Designing an antibody against ribosomal protein uS19

An exposed leucine, set on a helix among charged neighbours, marks our site on small ribosomal subunit protein uS19 from Candidatus Micrarchaeota. The binder is an antibody Fv. Every complex here is a computer model, and every binding outcome is a prediction drawn from those models rather than a measurement.

Target sequence: MITVKKDVWKGYTEEQLKEMPLDQFLKLVNARERRAIKRALEETNMEYRMLIDKVRKMKKSGKVKPIKTHCREAVIIPEWLGLRFLVHNGKEWKPVDITLQRLGRRLGEFSFPVKFIKHSGPGVGATRGSKFVPLK

Starting heavy and light chains: VH: EVQLVESGGGLVQPGRSLRLSCAASGFYFFAHDMNWVRQAPGKGLEWVSGINYNGRTKSYADSVQGRFTISRDNGKNSLYLQMNSLRAEDTALYFCAKGPDFLSDRYDLTVWGQGTMVTVSS VL: QSELTQPRSVSGSPGQSVTISCTGSSSNIGAGTNIHWYQQHPGKAPKLLISGNDKRSSGVPDRFSGSKSGNTASLTISGLQAEDEADYYCQSYDDSLGVYVFGTGTDVTVL

This is the structural model for those sequences.
Amino acid sequence: MITVKKDVWKGYTEEQLKEMPLDQFLKLVNARERRAIKRALEETNMEYRMLIDKVRKMKKSGKVKPIKTHCREAVIIPEWLGLRFLVHNGKEWKPVDITLQRLGRRLGEFSFPVKFIKHSGPGVGATRGSKFVPLK
Amino acid sequence: EVQLVESGGGLVQPGRSLRLSCAASGFYFFAHDMNWVRQAPGKGLEWVSGINYNGRTKSYADSVQGRFTISRDNGKNSLYLQMNSLRAEDTALYFCAKGPDFLSDRYDLTVWGQGTMVTVSS
Amino acid sequence: QSELTQPRSVSGSPGQSVTISCTGSSSNIGAGTNIHWYQQHPGKAPKLLISGNDKRSSGVPDRFSGSKSGNTASLTISGLQAEDEADYYCQSYDDSLGVYVFGTGTDVTVL
């Protein structure tokens, strides 16, 4: 049984995360995600940097809309909590809602690539020949 | 523990140059704006210059504009102040101060070094 | 050129309360502006006391409190103690100019 009834991330509530210093957040993510954030801030990953700026500009405007992005490697940061992203999976835009449990993870984790052939006929899971092999 | 250690101060003649350094440790330097603040003997605090976390935005007090250049090396966790065309009124204790991180909009100066003394006198 | 004005000095006896004002223009200290307070003992570096108008920094005693109303911020030291004798500075940030603005400083004397 999962006993976490309050929405928390690593023991912190949303209110605590909104006030959390960046140094504390950086300690809570693993080294790979820390380096990704560093590359955005240093502008050696411009796609991720531009996404951060795009979200900030939108929030300043006061008009909250879903944010389209191809930046699947973007690390989800606390200032994105409660926003909706449309993350491209190679074919279409998939909605990704930013929840506490998704902090420190990558946007692309929640937008699965579409690399399968649709099957709707008989033989799903059956061996009627290779032409009826189910998708992924 | 967060630490800021300034160096490079000294006694110089008017018109000469000095380069101040600030070594930072105990925090993710690359994520923070950094500042120089000075205090002339017996006087108040005067902000001198600031630089944002990635070094692309620099700002200067009017009194030093065109003479001082702030820079940073995030690979060495170091902040610098190149002071050219020094004047007697630049005589002060120079502090390195840790500014806001990328997520903050408060613009407080959370940690200060102990300062390095610059004396400009003939 | 903008500045934040503080009284030159205030004094009080141990146990009394003192209040330091910090006044500026609407661009320096108006609505939405954060005011911070620093304590500086002689020969020492400034130390952040109050951030964001009213939030005590880590390790700062409860007797220090901050507030802001209109174009005036205030630092109050309740239950004044000998170690509170120091200089105190307020500070804001002018976003339009990209500069930090310090107050003129207040010398607090404990009688």

That leucine is target Leu41. Numbering runs sequentially along each chain rather than following an antibody scheme, and antibody residues are labelled heavy or light. Each variant is made from and compared with the reference, the best design so far.

Q: What happens when heavy p.Ala31Val, p.Asp101Glu and p.Phe102Tyr arrive together? Heavy Ala31 and Asp101 touch target Leu22, the aspartate also hydrogen bonding to its backbone. Heavy Phe102 lies against target Leu41, Arg49, Ile52 and Arg56.

A: The variant outperforms the start in silico and becomes the reference. Heavy Val31 meets target Asp23 and Leu41. Heavy Glu101 reaches target Pro21 and bonds to the backbone of Leu22 and Asp23, while heavy Tyr102 keeps the ring contacts and adds hydrogen bonds to target Arg49 and Asp53. These gains may outweigh the bonds that heavy His32 and Lys98 lose to target Asp23, but no single mutation can take the credit.

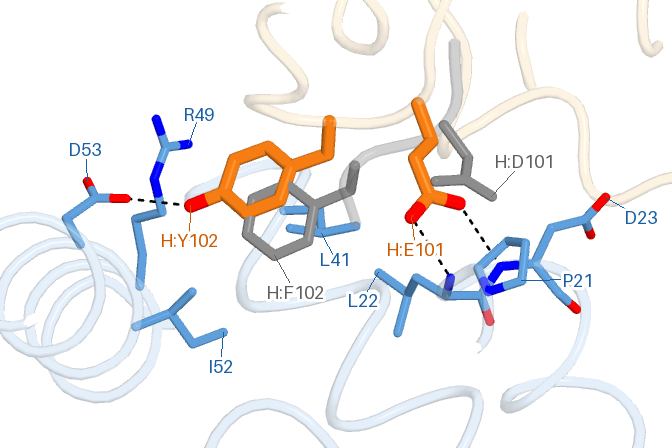
Heavy p.Phe102Tyr and p.Asp101Glu near target Leu22, Asp23, Arg49 and Asp53, with old side chains gray, new ones orange and target residues blue. The close-ups each come from a single predicted structure, whose polar contacts are dashed; the discussion ignores those that don't recur across predictions.

Q: Heavy His32, in CDR-H1, now only grazes target Asp23. What does heavy p.His32Ala do?

A: It is predicted to bind more tightly and is carried forward. The alanine has no lasting target contact. Heavy Gly26 gains a backbone hydrogen bond to target Lys27, while heavy Tyr28 stops resting against target Asp23. Removing the ring perhaps lets the loop settle differently.

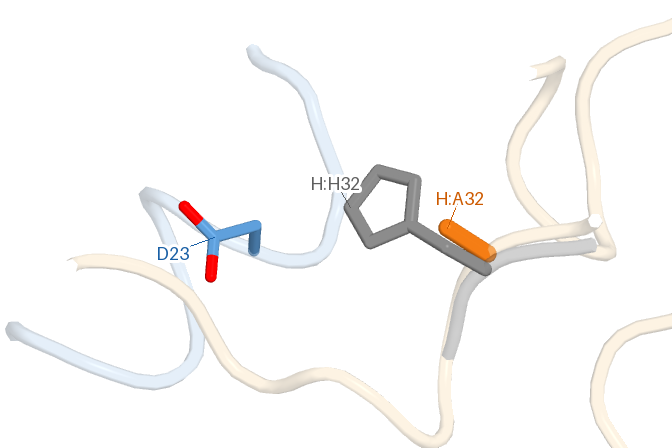
Heavy p.His32Ala beside target Asp23.

Q: How about heavy p.Phe27Ile, p.Phe30Val and p.Tyr53Ala at once? Heavy Phe27 brushes target Asp23 and Lys27, and heavy Phe30 covers target Leu26, Lys38 and Leu41. Heavy Tyr53 touches target Leu41 and hydrogen bonds to Arg49.

A: This variant underperforms badly in silico and is dropped. It has no reliable placement, so new contacts cannot be read. Losing three aromatic rings plausibly costs both interface packing and loop support, though their shares cannot be separated.

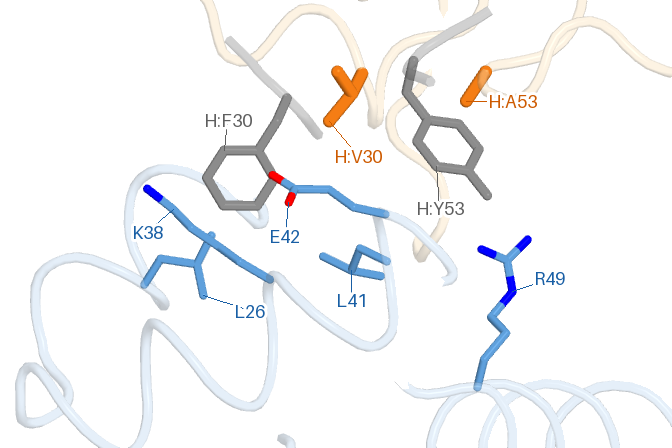
Heavy p.Phe30Val and p.Tyr53Ala with target Leu26, Lys38, Leu41 and Arg49.

Q: Heavy Arg56, in CDR-H2, lies along target Glu43 and forms a salt bridge with it. How does heavy p.Arg56Lys compare?

A: Predicted binding is about the same, so the reference stays. Lysine keeps the salt bridge without the packing, which suggests that the charge matters more than the shape carrying it.

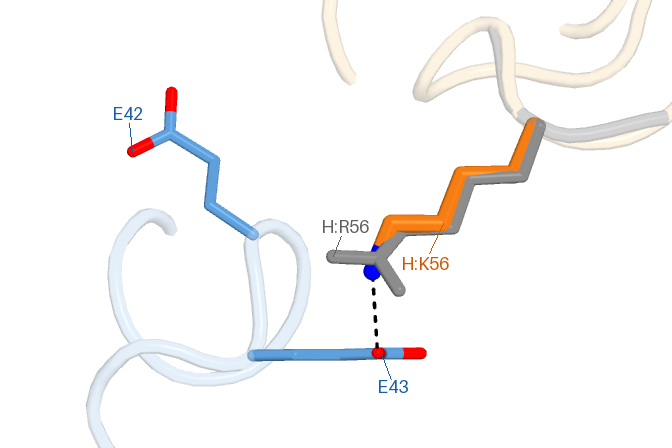
Heavy p.Arg56Lys near target Glu42 and Glu43.

Q: In CDR-H1, heavy Tyr28 sits against target Leu26, Lys27 and Arg34, hydrogen bonding to Arg34 and, through its own backbone, to Asp23. What follows from heavy p.Tyr28Trp?

A: The variant is predicted to bind far more weakly, and tyrosine stays. No trustworthy arrangement of the complex emerges. The larger double ring may simply not fit among these target side chains.

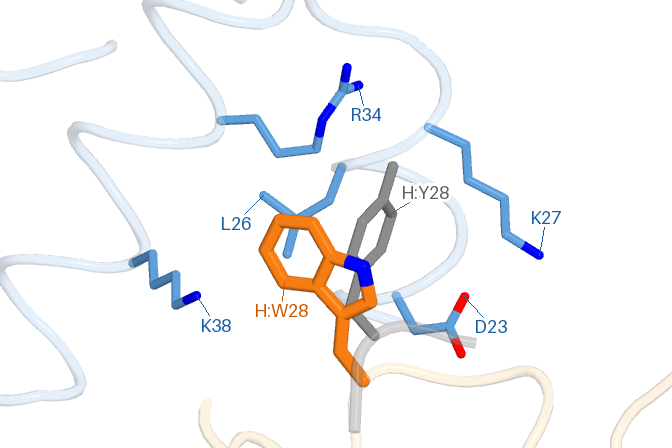
Heavy p.Tyr28Trp with target Asp23, Leu26, Lys27 and Arg34.

Q: In the current reference, heavy Val31 of the same loop touches target Leu22 and Asp23. What do you expect of heavy p.Val31Leu?

A: It underperforms in silico and is set aside. Leucine keeps both contacts and adds target Leu26, and heavy Tyr28 again rests against target Asp23, but heavy Gly26 loses its bond to target Lys27. The longer side chain may nudge the loop out of position, so extra contact need not mean a better fit.

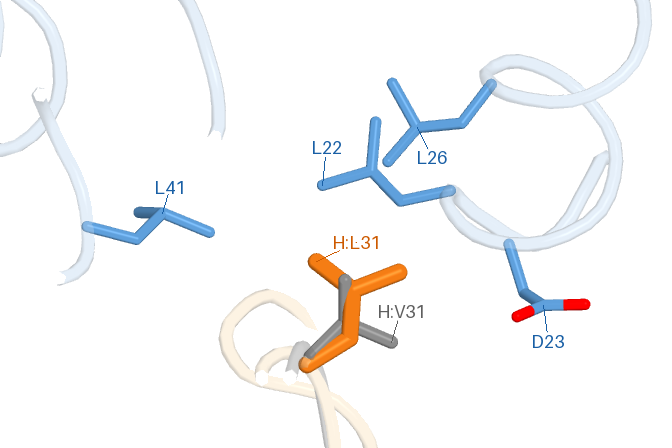
Heavy p.Val31Leu among target Leu22, Asp23, Leu26 and Leu41.

Q: Next door, heavy Phe30 contacts target Leu26, Lys38 and Leu41. What does adding a hydroxyl, heavy p.Phe30Tyr, bring?

A: The two designs come out about level in silico, and phenylalanine is retained. Tyrosine covers the same residues and gains no hydrogen bond to the target, so the shared ring probably does the work.

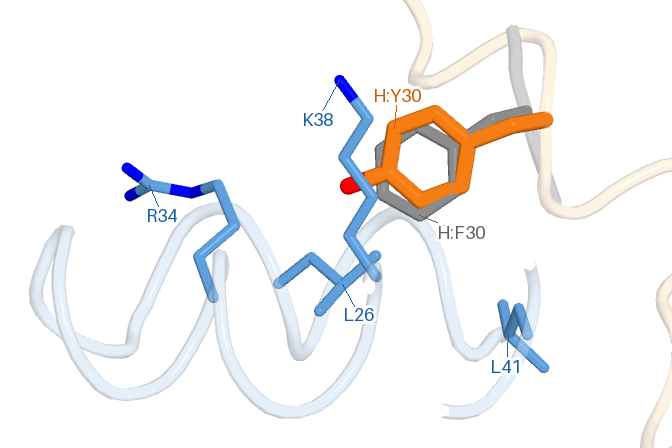
Heavy p.Phe30Tyr with target Leu26, Lys38 and Leu41.

Q: Heavy p.Tyr28Phe removes a hydroxyl from the residue that hydrogen bonds to target Arg34 and leans on Leu26 and Lys27. How does it fare?

A: Predicted binding hardly moves, and the reference stands. The bond to target Arg34 goes, but the ring contacts and backbone bond remain, with added packing against target Asp23. Taken with the tryptophan result, this suggests that ring size counts for more than the hydroxyl.

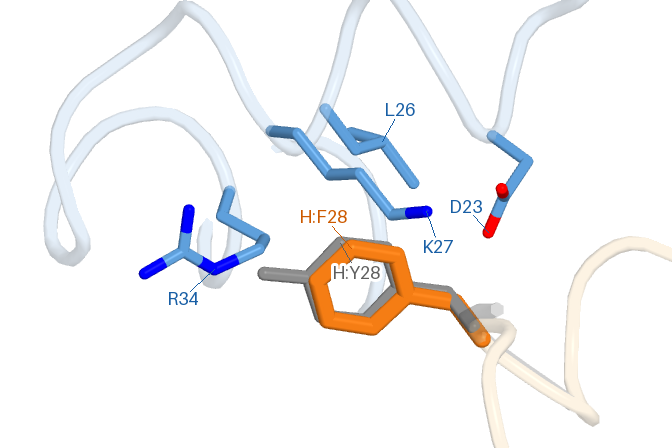
Heavy p.Tyr28Phe beside target Asp23, Leu26, Lys27 and Arg34.

Q: Heavy Gly26, in CDR-H1, bonds through its backbone to target Lys27. What if heavy p.Gly26Gln gives it a side chain?

A: There is no appreciable change in silico, so glycine stays. The backbone bond persists, and the new side chain appears to find no partner on the target.

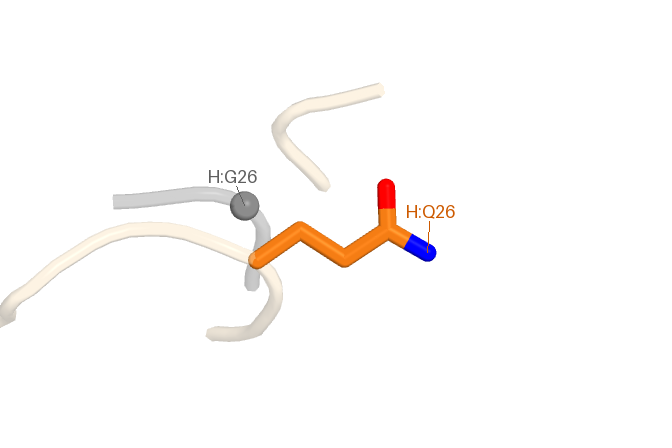
Heavy p.Gly26Gln, with no target residue near enough to draw.

Q: Heavy Asp105, in CDR-H3, makes only glancing contact with target Arg56 and Lys60. Where does heavy p.Asp105Glu land?

A: It roughly ties the reference in silico and is not kept. The longer acid forms a salt bridge with target Lys60, but a pairing at the rim may earn little where water competes for both charges.

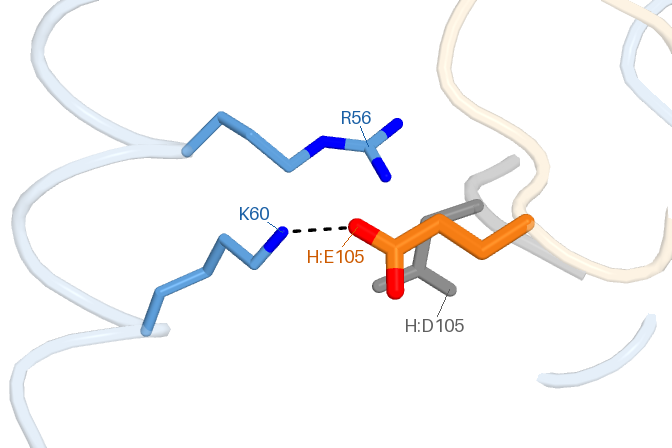
Heavy p.Asp105Glu near target Arg56 and Lys60.

Q: Heavy Phe27 sits at the edge of contact with target Asp23 and Lys27. What is the effect of heavy p.Phe27Asn?

A: Predicted binding is far weaker, with no dependable docking, and the mutation is discarded. The slight target contacts do not explain this. The ring may instead brace CDR-H1 from within, which would also fit the poor showing of the variant containing heavy p.Phe27Ile.

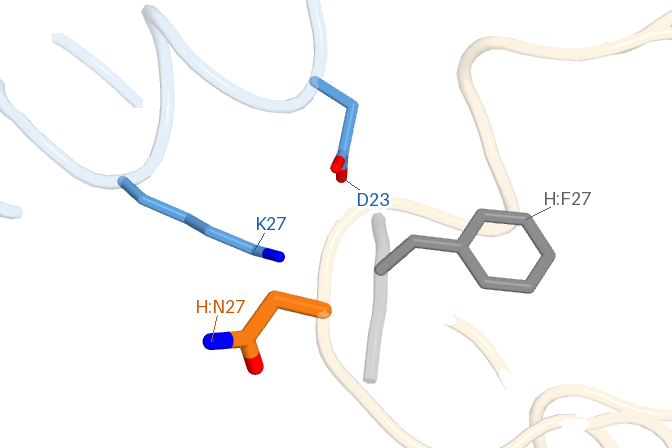
Heavy p.Phe27Asn laid onto the reference pose, near target Asp23 and Lys27.

Q: In CDR-H2, heavy Tyr53 touches target Leu41 and hydrogen bonds to Arg49. What comes of heavy p.Tyr53Phe?

A: This variant outperforms the reference in silico and replaces it. Phenylalanine keeps target Leu41 and gives up the hydrogen bond. Heavy Leu103 now meets target Ile52, while heavy Glu101 comes near the like charge of target Asp23. These mixed changes offer no clear explanation, though the hydroxyl's bond may not have repaid the cost of shedding water.

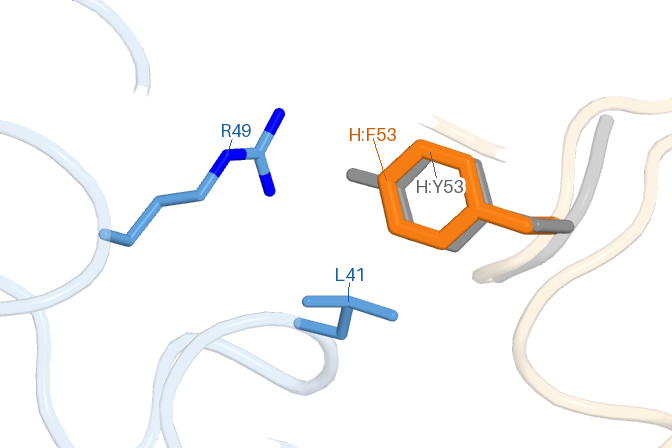
Heavy p.Tyr53Phe with target Leu41 and Arg49.

Q: Heavy Phe53 now rests against target Leu41. What happens with an acid there, heavy p.Phe53Glu?

A: The variant is predicted to bind more tightly and becomes the reference. Glutamate trades contact with target Leu41 for a salt bridge to Arg49. The close approach of like charges disappears, as does heavy Leu103's contact with target Ile52, and heavy Tyr102 regains a backbone bond to target Arg56. A full charge probably suits target Arg49 better than tyrosine's neutral hydroxyl does.

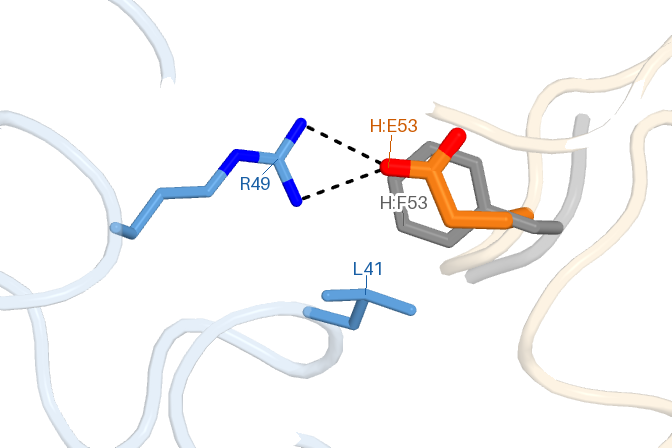
Heavy p.Phe53Glu with target Leu41 and Arg49.

Q: In CDR-H3, heavy Tyr102 lies against target Leu41, Arg49 and Ile52, with hydrogen bonds to Arg49, Asp53 and Arg56. What happens with an acid here, heavy p.Tyr102Asp?

A: It underperforms by a wide margin in silico, cannot be placed with any certainty, and is dropped. Aspartate is probably too short and polar to cover target Leu41 and Ile52, and target Asp53 may repel it.

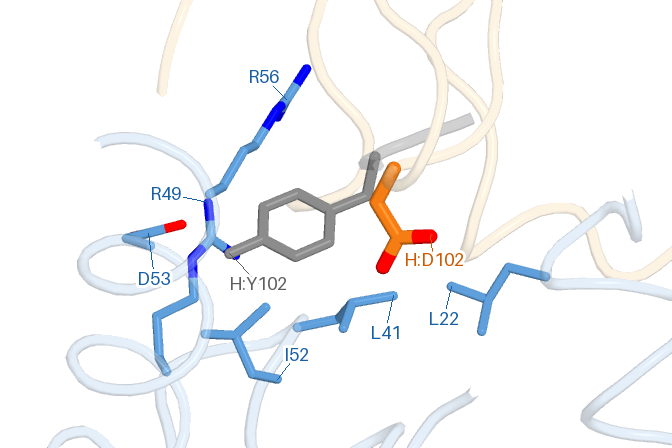
Heavy p.Tyr102Asp laid onto the reference pose, among target Leu41, Arg49, Ile52 and Asp53.

The best design overall carries heavy p.Ala31Val, p.His32Ala, p.Tyr53Glu, p.Asp101Glu and p.Phe102Tyr, with the light chain unchanged. It is predicted to bind far more tightly than the start, through a confidently modelled interface.

Final sequences: VH: EVQLVESGGGLVQPGRSLRLSCAASGFYFFVADMNWVRQAPGKGLEWVSGINENGRTKSYADSVQGRFTISRDNGKNSLYLQMNSLRAEDTALYFCAKGPEYLSDRYDLTVWGQGTMVTVSS VL: QSELTQPRSVSGSPGQSVTISCTGSSSNIGAGTNIHWYQQHPGKAPKLLISGNDKRSSGVPDRFSGSKSGNTASLTISGLQAEDEADYYCQSYDDSLGVYVFGTGTDVTVL

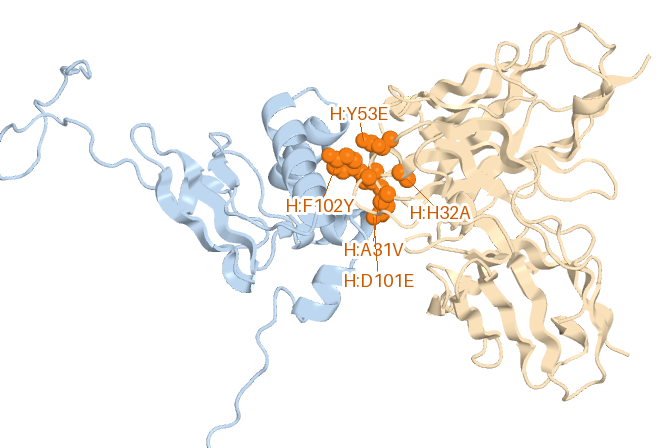
The final complex, with the target pale blue, the binder pale orange and side chains that differ from the start as orange spheres.

What this target wants, as far as the predictions go, is aromatic cover for its hydrophobic patch, with complementary charges around it. They favor tyrosine or phenylalanine at heavy 28 and 30, over the surface around target Leu26 and Leu41, and a ring at heavy 102, where tyrosine also bonds to target Arg49 and Asp53. They favor glutamate at heavy 53, facing target Arg49, and accept arginine or lysine at heavy 56, facing target Glu43. Heavy Asn54 and Glu101 supply hydrogen bonds to the target backbone, though neither is tested alone.

Within CDR-H1, the predictions favor keeping heavy Phe27, with compact valine at 31 and alanine at 32. They argue against tryptophan at heavy 28, leucine at 31, and small polar replacements for the rings at 27 and 102.